The target is a DUF2945 domain-containing protein from Bdellovibrionota.

Target sequence: MSSNKMYEIGDSIQWNWMGGIIKGEILEIYHQPVTKEIKGKSIKRNGSSEKPAFLVRSEAGNLALKLVTEISRRSNKKSAAT

The starting design was an 87-residue minibinder: SEKVVRIYFIFEDEKLAEKFYKIFGEKYKKLFEIKGKVVTLRMSLKAFKLLQRVYKKNPKLLDMLENEVIALGSTPVKVTVVEEEED

Backbone model:
């Protein structure tokens, strides 16, 4: 169960990969199955109303498709940037 | 018995798993195992903690590793990390 209902385009988020954290932001939100071409490969995620899919961009500029269950928020507690 | 970490790369089909294994597993055969649609990377808990420290010091490295997997066209549909006791 995740707090995914309130995600918006531009949100700072993170996801786990191989025991580490990758940071990024949401570019697009899909409440239905979505297919994107990434690096010349067709990548699909089965988004739905209950479990939306997100096109995300990492801090390094790399694209990925992630379900809501694979991500979490980063900057929703306090802004430290001045 | 010792603690180990297994990282399971679960693929849509066996051909994708085989492609991943050919790229990474054949070079490091002692660490990788393939079975059906799953490629498993095994390491000691100590090695895994060192790897995690490397990720923290070099966050771009982990990002680039996921990107390399995507770019090779052998993208797993799920990656699971499990800590276990092993005899």
């Amino acid at each position: 169960m995740s707090s995914n209902k309130m995600y918006e385009i531009g949100d700072s988020i993170q996801w786990n990969w191989m025991g580490g954290i990758i940071k990024g932001e949401i570019l697009e939100i899909y409440h239905q199955p979505v297919t994107k071409e990434i690096k010349g490969k067709s990548i699909k995620r089965n988004g739905s109303s209950e479990k939306p899919a997100f096109l995300v961009r990492s801090e390094a500029g790399n694209l990925a498709l992630k379900l809501v269950t694979e991500i979490s928020r980063r900057s929703n507690k306090k802004s430290a940037a001045t | 018995s010792e603690k180990v970490v297994r990282i399971y790369f679960i693929f849509e089909d066996e051909k994708l798993a085989e492609k991943f294994y050919k790229i990474f597993g054949e070079k490091y055969k002692k660490l990788f195992e393939i079975k059906g649609k799953v490629v498993t990377l095994r390491m000691s808990l100590k090695a895994f903690k060192l790897l995690q420290r490397v990720y923290k010091k070099n966050p771009k490295l982990l990002d680039m590793l996921e990107n390399e997997v995507i770019a090779l066209g052998s993208t797993p549909v799920k990656v699971t990390v499990v800590e276990e006791e092993e005899d």

The site lay mostly on the target's strands and loops, with Trp15, Trp17, Met18 and Ile22 offering hydrophobic surface and Lys41, Ser58, Asn62 and Lys66 offering polar groups. All structures here were computed, and every statement about binding is a prediction from those models, not a measurement. Swapped residues always belong to the binder.

## Trial 1

Leu31→Val + Glu68→Lys changed a loop and helix 3, where neither residue had steadily touched the target. Predicted binding was stronger than the starting design's, making this the current lead. The new residues made no steady contact either, but binder Asn67 and the Ala71 backbone gained hydrogen bonds to target Asn62 and Lys41, respectively. Binder Lys19 also no longer sat near the like-charged Lys41. The benefit was presumably indirect.

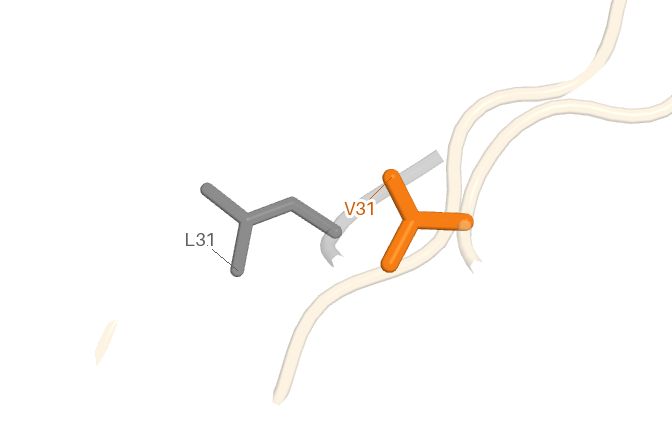
Leu31→Val, with no target residue near enough to draw; close-ups show old side chains gray, new ones orange and target residues blue. Throughout, dashed lines are the polar contacts of just the one model drawn; the description keeps to bonds found in a majority of the models.

## Trial 2

Pro76→Phe + Val77→Glu replaced strand 4 residues resting on target Arg45 and Trp17, respectively. The pair was predicted to be detrimental and was dropped. Glu77 kept Trp17 and hydrogen-bonded to the target's Met18 backbone, but Phe76 only grazed Arg45. Looser packing or a charge against hydrophobic surface could have been responsible.

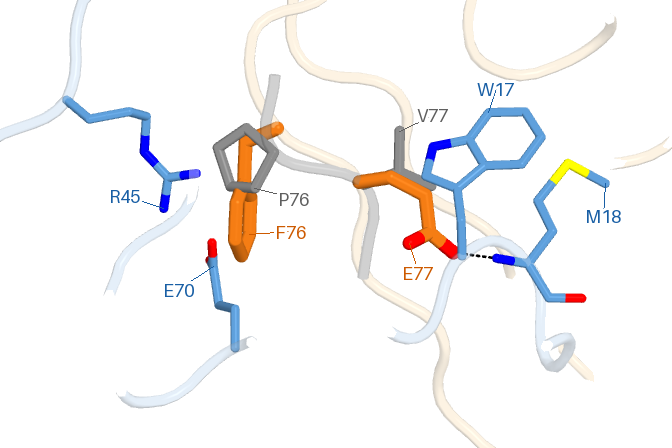
Pro76→Phe + Val77→Glu with target Trp17, Met18, Arg45 and Glu70.

## Trial 3

Ile34→Leu altered a strand 2 residue with no steady target contact. Binding was expected to stay level, and the current lead stood. Leucine stayed clear of the target too, as suited a conservative swap outside the interface.

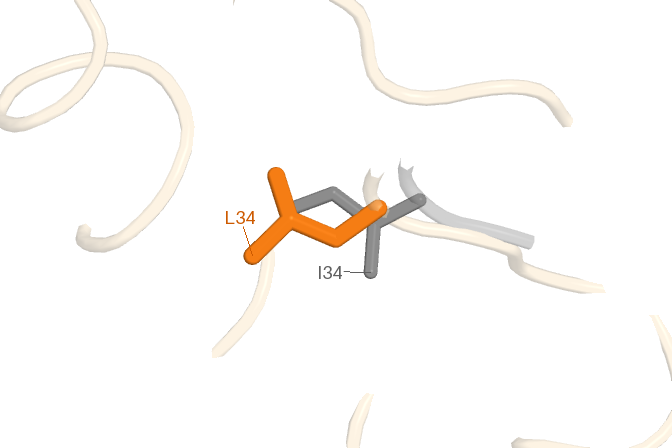
Ile34→Leu, with no target residue within drawing range.

## Trial 4

Ala71→Ser + Leu72→Lys came in helix 3. Ala71 had touched target Lys39 and hydrogen-bonded through its backbone to Lys41, which Leu72 brushed. Predicted affinity was preserved, and the pair was not adopted. Ser71 kept Lys39 but lost the hydrogen bond, while Lys72 remained peripheral. Gains and losses elsewhere may have cancelled.

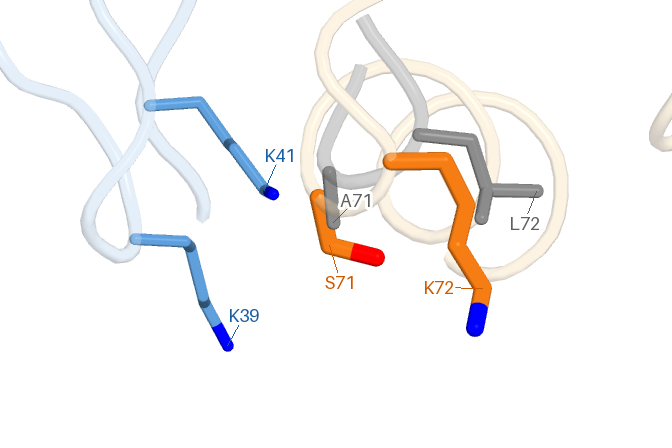
Ala71→Ser + Leu72→Lys with target Lys39 and Lys41.

## Trial 5

Phe9→Ile removed a strand 1 ring that lay against target Met18. The modelled complex was less stable, so Phe9 stayed. Isoleucine still reached Met18, but binder Phe48 no longer did, and both hydrogen bonds from trial 1 vanished, although others formed. The flat ring probably fitted this spot better.

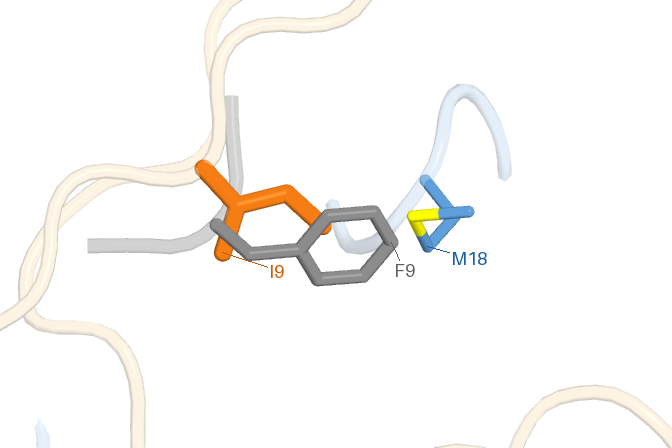
Phe9→Ile with target Met18, the old binder laid onto the new pose.

## Trial 6

Glu66→Gln neutralized a helix 3 residue that hydrogen-bonded to target Trp15, lay against Trp17 and Ile22, and formed a salt bridge with the target's Lys66. The variant was expected to bind more weakly than the current lead and was set aside. Glutamine kept all these partners, but the salt bridge became a hydrogen bond, suggesting that the charge mattered.

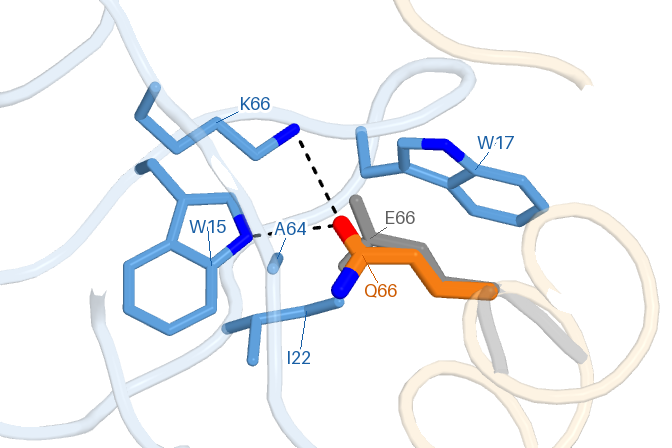
Glu66→Gln with target Trp15, Trp17, Ile22 and Lys66.

## Trial 7

Leu62→Phe enlarged a helix 3 residue nestled against target Trp17, Gly20, Ile21 and Ile22. The models judged it severely detrimental, and it was discarded. Phe62 touched only Trp17 and Met18, and binder Phe48 lost target Met18 and Gly19. The ring was probably too bulky for close approach.

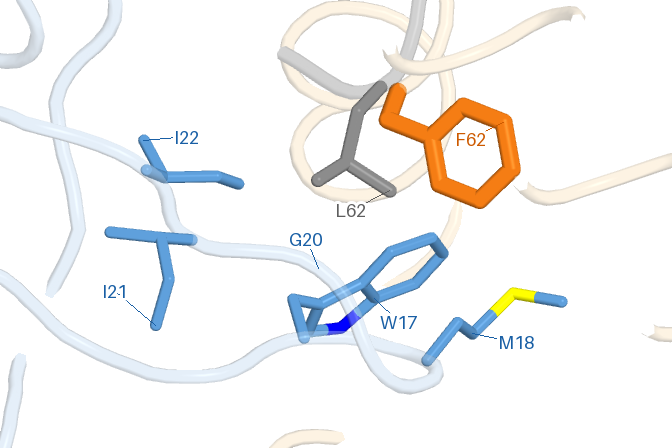
Leu62→Phe with target Trp17, Met18, Gly20, Ile21 and Ile22.

## Trial 8

Glu12→Val replaced a loop residue that skimmed target Lys44. Binding was expected to increase, and this became the current lead. Val12 only brushed target Ser42 and Ile43, but binder Leu16 now packed against Lys41. An uncharged side chain may have let this edge settle closer.

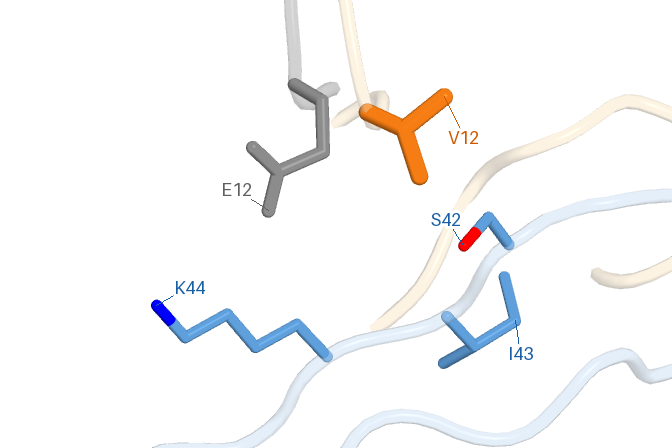
Glu12→Val with target Ser42, Ile43 and Lys44.

## Trial 9

Val69→Ile + Lys78→Glu changed a helix 3 residue resting on target Trp17 and a strand 4 residue without steady contact. Predicted affinity fell steeply, and neither was kept. Ile69 retained Trp17, Glu78 grazed target Glu70, and binder Leu16 and Ala71 lost their contacts with target Lys41. Crowding or repulsion between the glutamates could explain it.

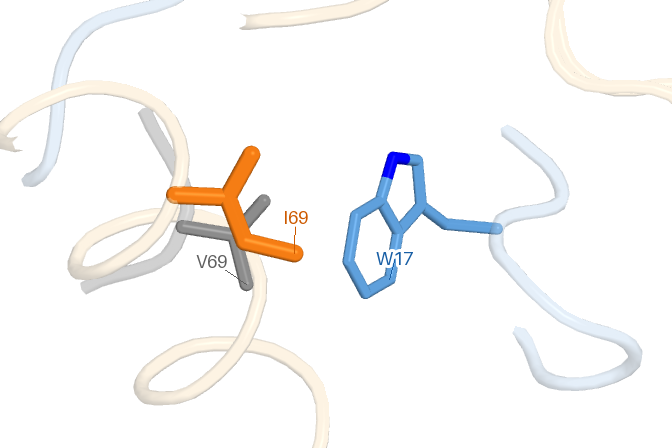
Val69→Ile with target Trp17.

## Trial 10

Val12→Glu + Val31→Leu restored two starting loop residues. Val12 had brushed target Ser42 and Ile43, and Val31 had no steady partner. The complex was predicted to be less stable, so both valines stayed. Glu12 again skimmed target Lys44, and binder Leu16 lost Lys41. That mirrored trial 8, though Leu31's share could not be separated.

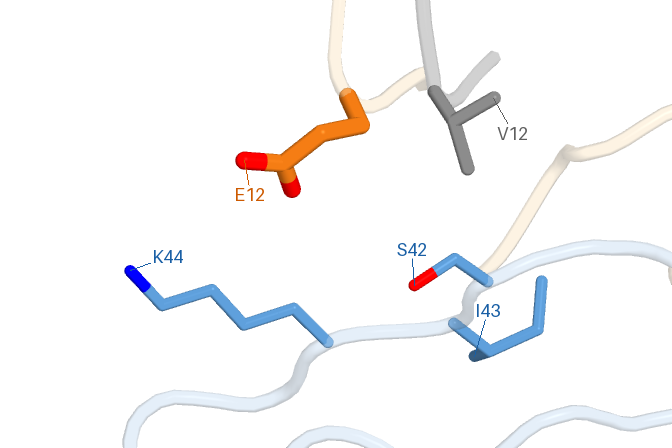
Val12→Glu with target Ser42, Ile43 and Lys44.

## Trial 11

Asp63→Tyr replaced a helix 3 residue hydrogen-bonded to target Ser58, Asn62 and the Ala60 backbone. Much weaker binding was predicted, and Asp63 stayed. No reliable pose emerged, so new contacts could not be read. A large ring presumably could not replace a compact carboxylate among those polar groups.

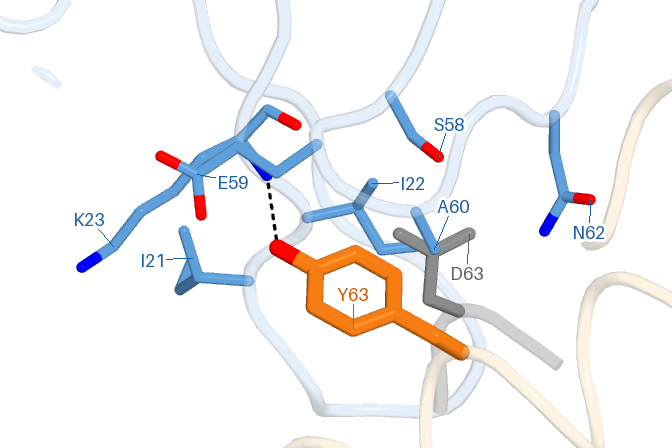
Asp63→Tyr with target residues including Ser58, Ala60 and Asn62.

## Trial 12

Glu66→Trp + Pro76→Lys removed the salt bridge to target Lys66, the hydrogen bond to Trp15 and the proline on Arg45. The computed verdict was strongly detrimental, and both were dropped. Trp66 spread across target Trp15, Trp17 and their neighbors, while binder Ile70 lost target Ile38 and Ala64. Lys76 only grazed target Glu70. The broader packing apparently could not offset the losses, whichever swap was more responsible.

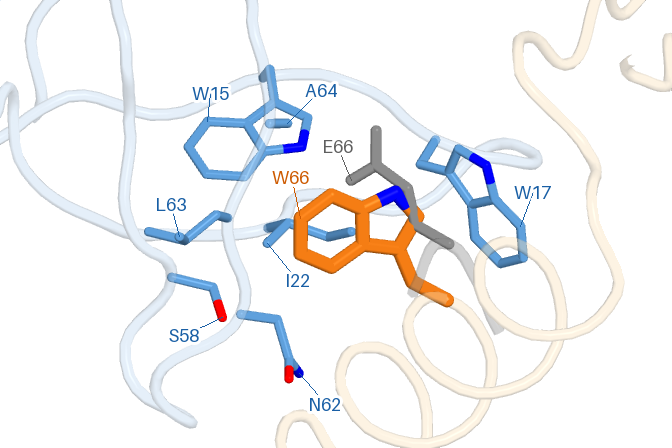
Glu66→Trp with target residues including Trp15, Trp17, Ile22 and Ala64.

## Trial 13

Phe9→Tyr added a hydroxyl to the ring lying against target Met18. Binding was expected to decrease sharply, and the current lead stood. The variant could not be placed with confidence. With trial 5, this suggested that the position needed both phenylalanine's shape and its nonpolar edge.

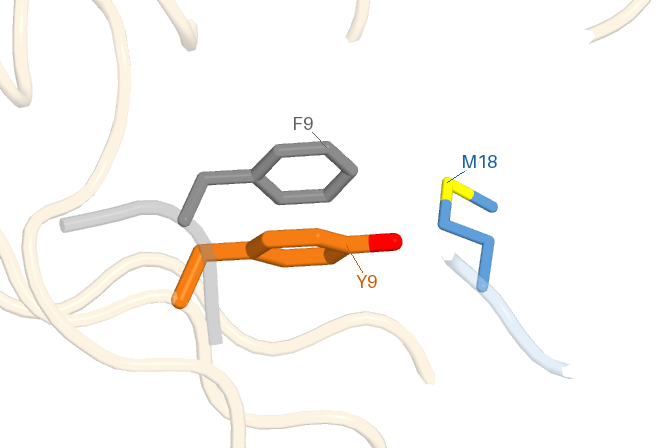
Phe9→Tyr with target Met18, the variant laid onto the earlier design's pose.

## Trial 14

Leu62→Ala trimmed the side chain touching target Trp17, Gly20, Ile21 and Ile22. Predicted affinity climbed, giving a new current lead. Ala62 kept only Gly20 and Ile22, but binder Tyr55 gained packing on target Gly19 and Gly20 and a hydrogen bond to the Met18 backbone. Given phenylalanine's result here, less bulk probably let helix 2 settle onto that loop.

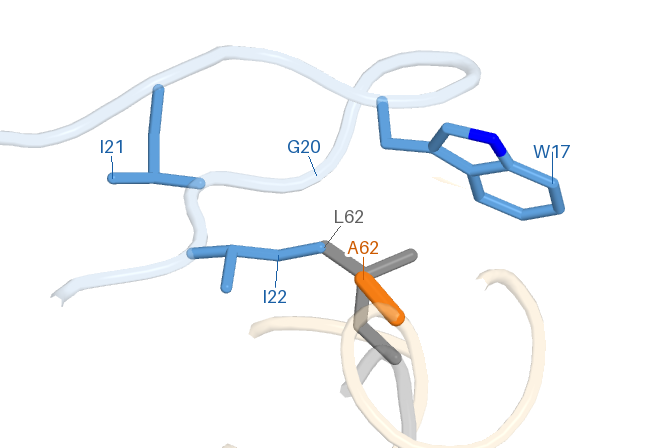
Leu62→Ala with target Trp17, Gly20, Ile21 and Ile22.

## Trial 15

Pro76→Glu replaced the proline resting on target Arg45. The modelled complex was far less stable, and Pro76 stayed. No trustworthy pose was found, despite the prospect of pairing with arginine. Aromatic, basic and acidic replacements had all fared worse, so proline's compact ring or backbone restraint may have mattered, although only this trial changed it alone.

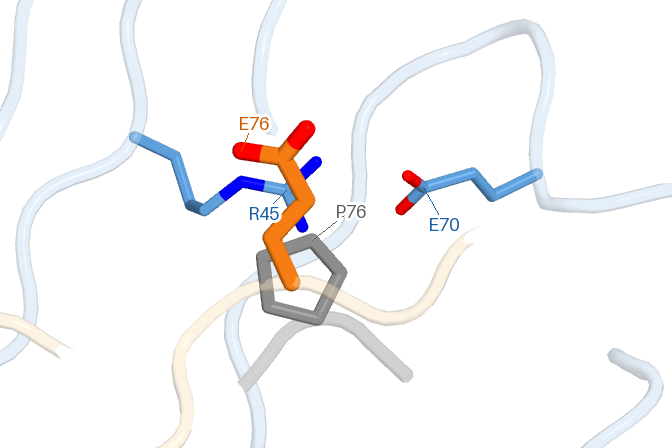
Pro76→Glu with target Arg45 and Glu70, the variant laid onto the earlier design's pose.

## Trial 16

Glu66→Arg + Gly73→Ala reversed the charge facing target Lys66 and replaced a loop glycine that brushed Lys41. The variant was expected to bind far more weakly and was not kept. It gave no dependable pose. Losing the salt bridge would fit the other results at binder position 66, but alanine might also have strained the loop.

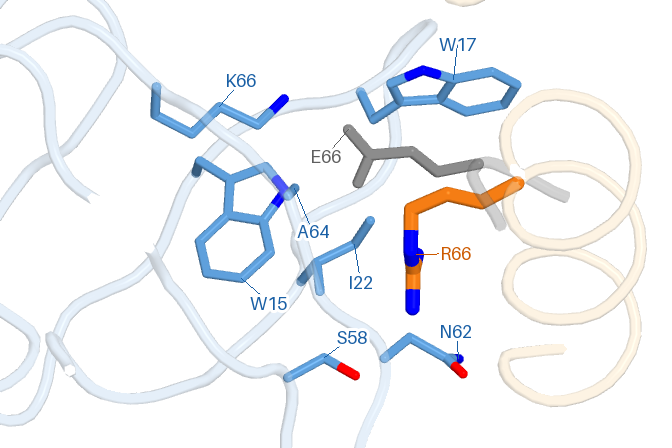
Glu66→Arg with target residues including Trp15, Trp17 and Lys66, the variant laid onto the earlier design's pose.

## The best design

The best design came from trial 14 and carried Glu12→Val + Leu31→Val + Leu62→Ala + Glu68→Lys. It was predicted to bind far better than the start, with a confidently modelled interface.

Final sequence: SEKVVRIYFIFVDEKLAEKFYKIFGEKYKKVFEIKGKVVTLRMSLKAFKLLQRVYKKNPKLADMLENKVIALGSTPVKVTVVEEEED

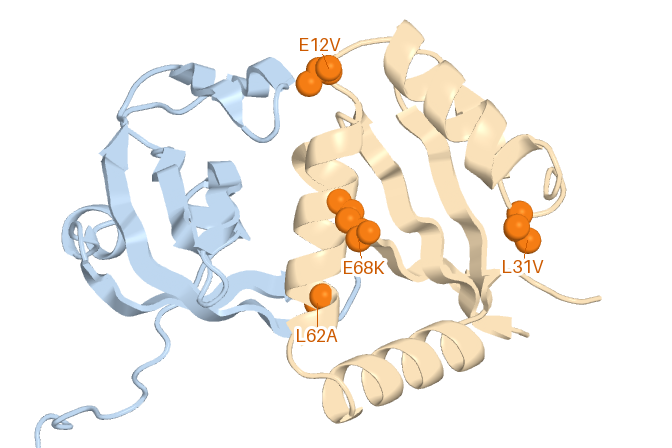
The final complex, with the target pale blue, the binder pale orange and side chains differing from the start as orange spheres.

## What this target wants

The predictions favored nonpolar cover for target Trp17 and Met18. Binder Leu65, Val69 and Val77 covered the tryptophan, while Ile7, Phe9, Phe48 and Tyr55 surrounded the methionine. Beside them, the models preferred a small residue at binder position 62, facing target Gly20 and Ile22.

They also favored two acidic anchors on the binder: Asp63 against target Ser58 and Asn62, and Glu66 against target Trp15 and Lys66. At the edges, they preferred binder Val12 to glutamate and retained Pro76 on target Arg45.

The changes to avoid, by these predictions, were large rings at binder positions 62 and 63, isoleucine or tyrosine at 9, loss of the charge at 66 and replacement of Pro76.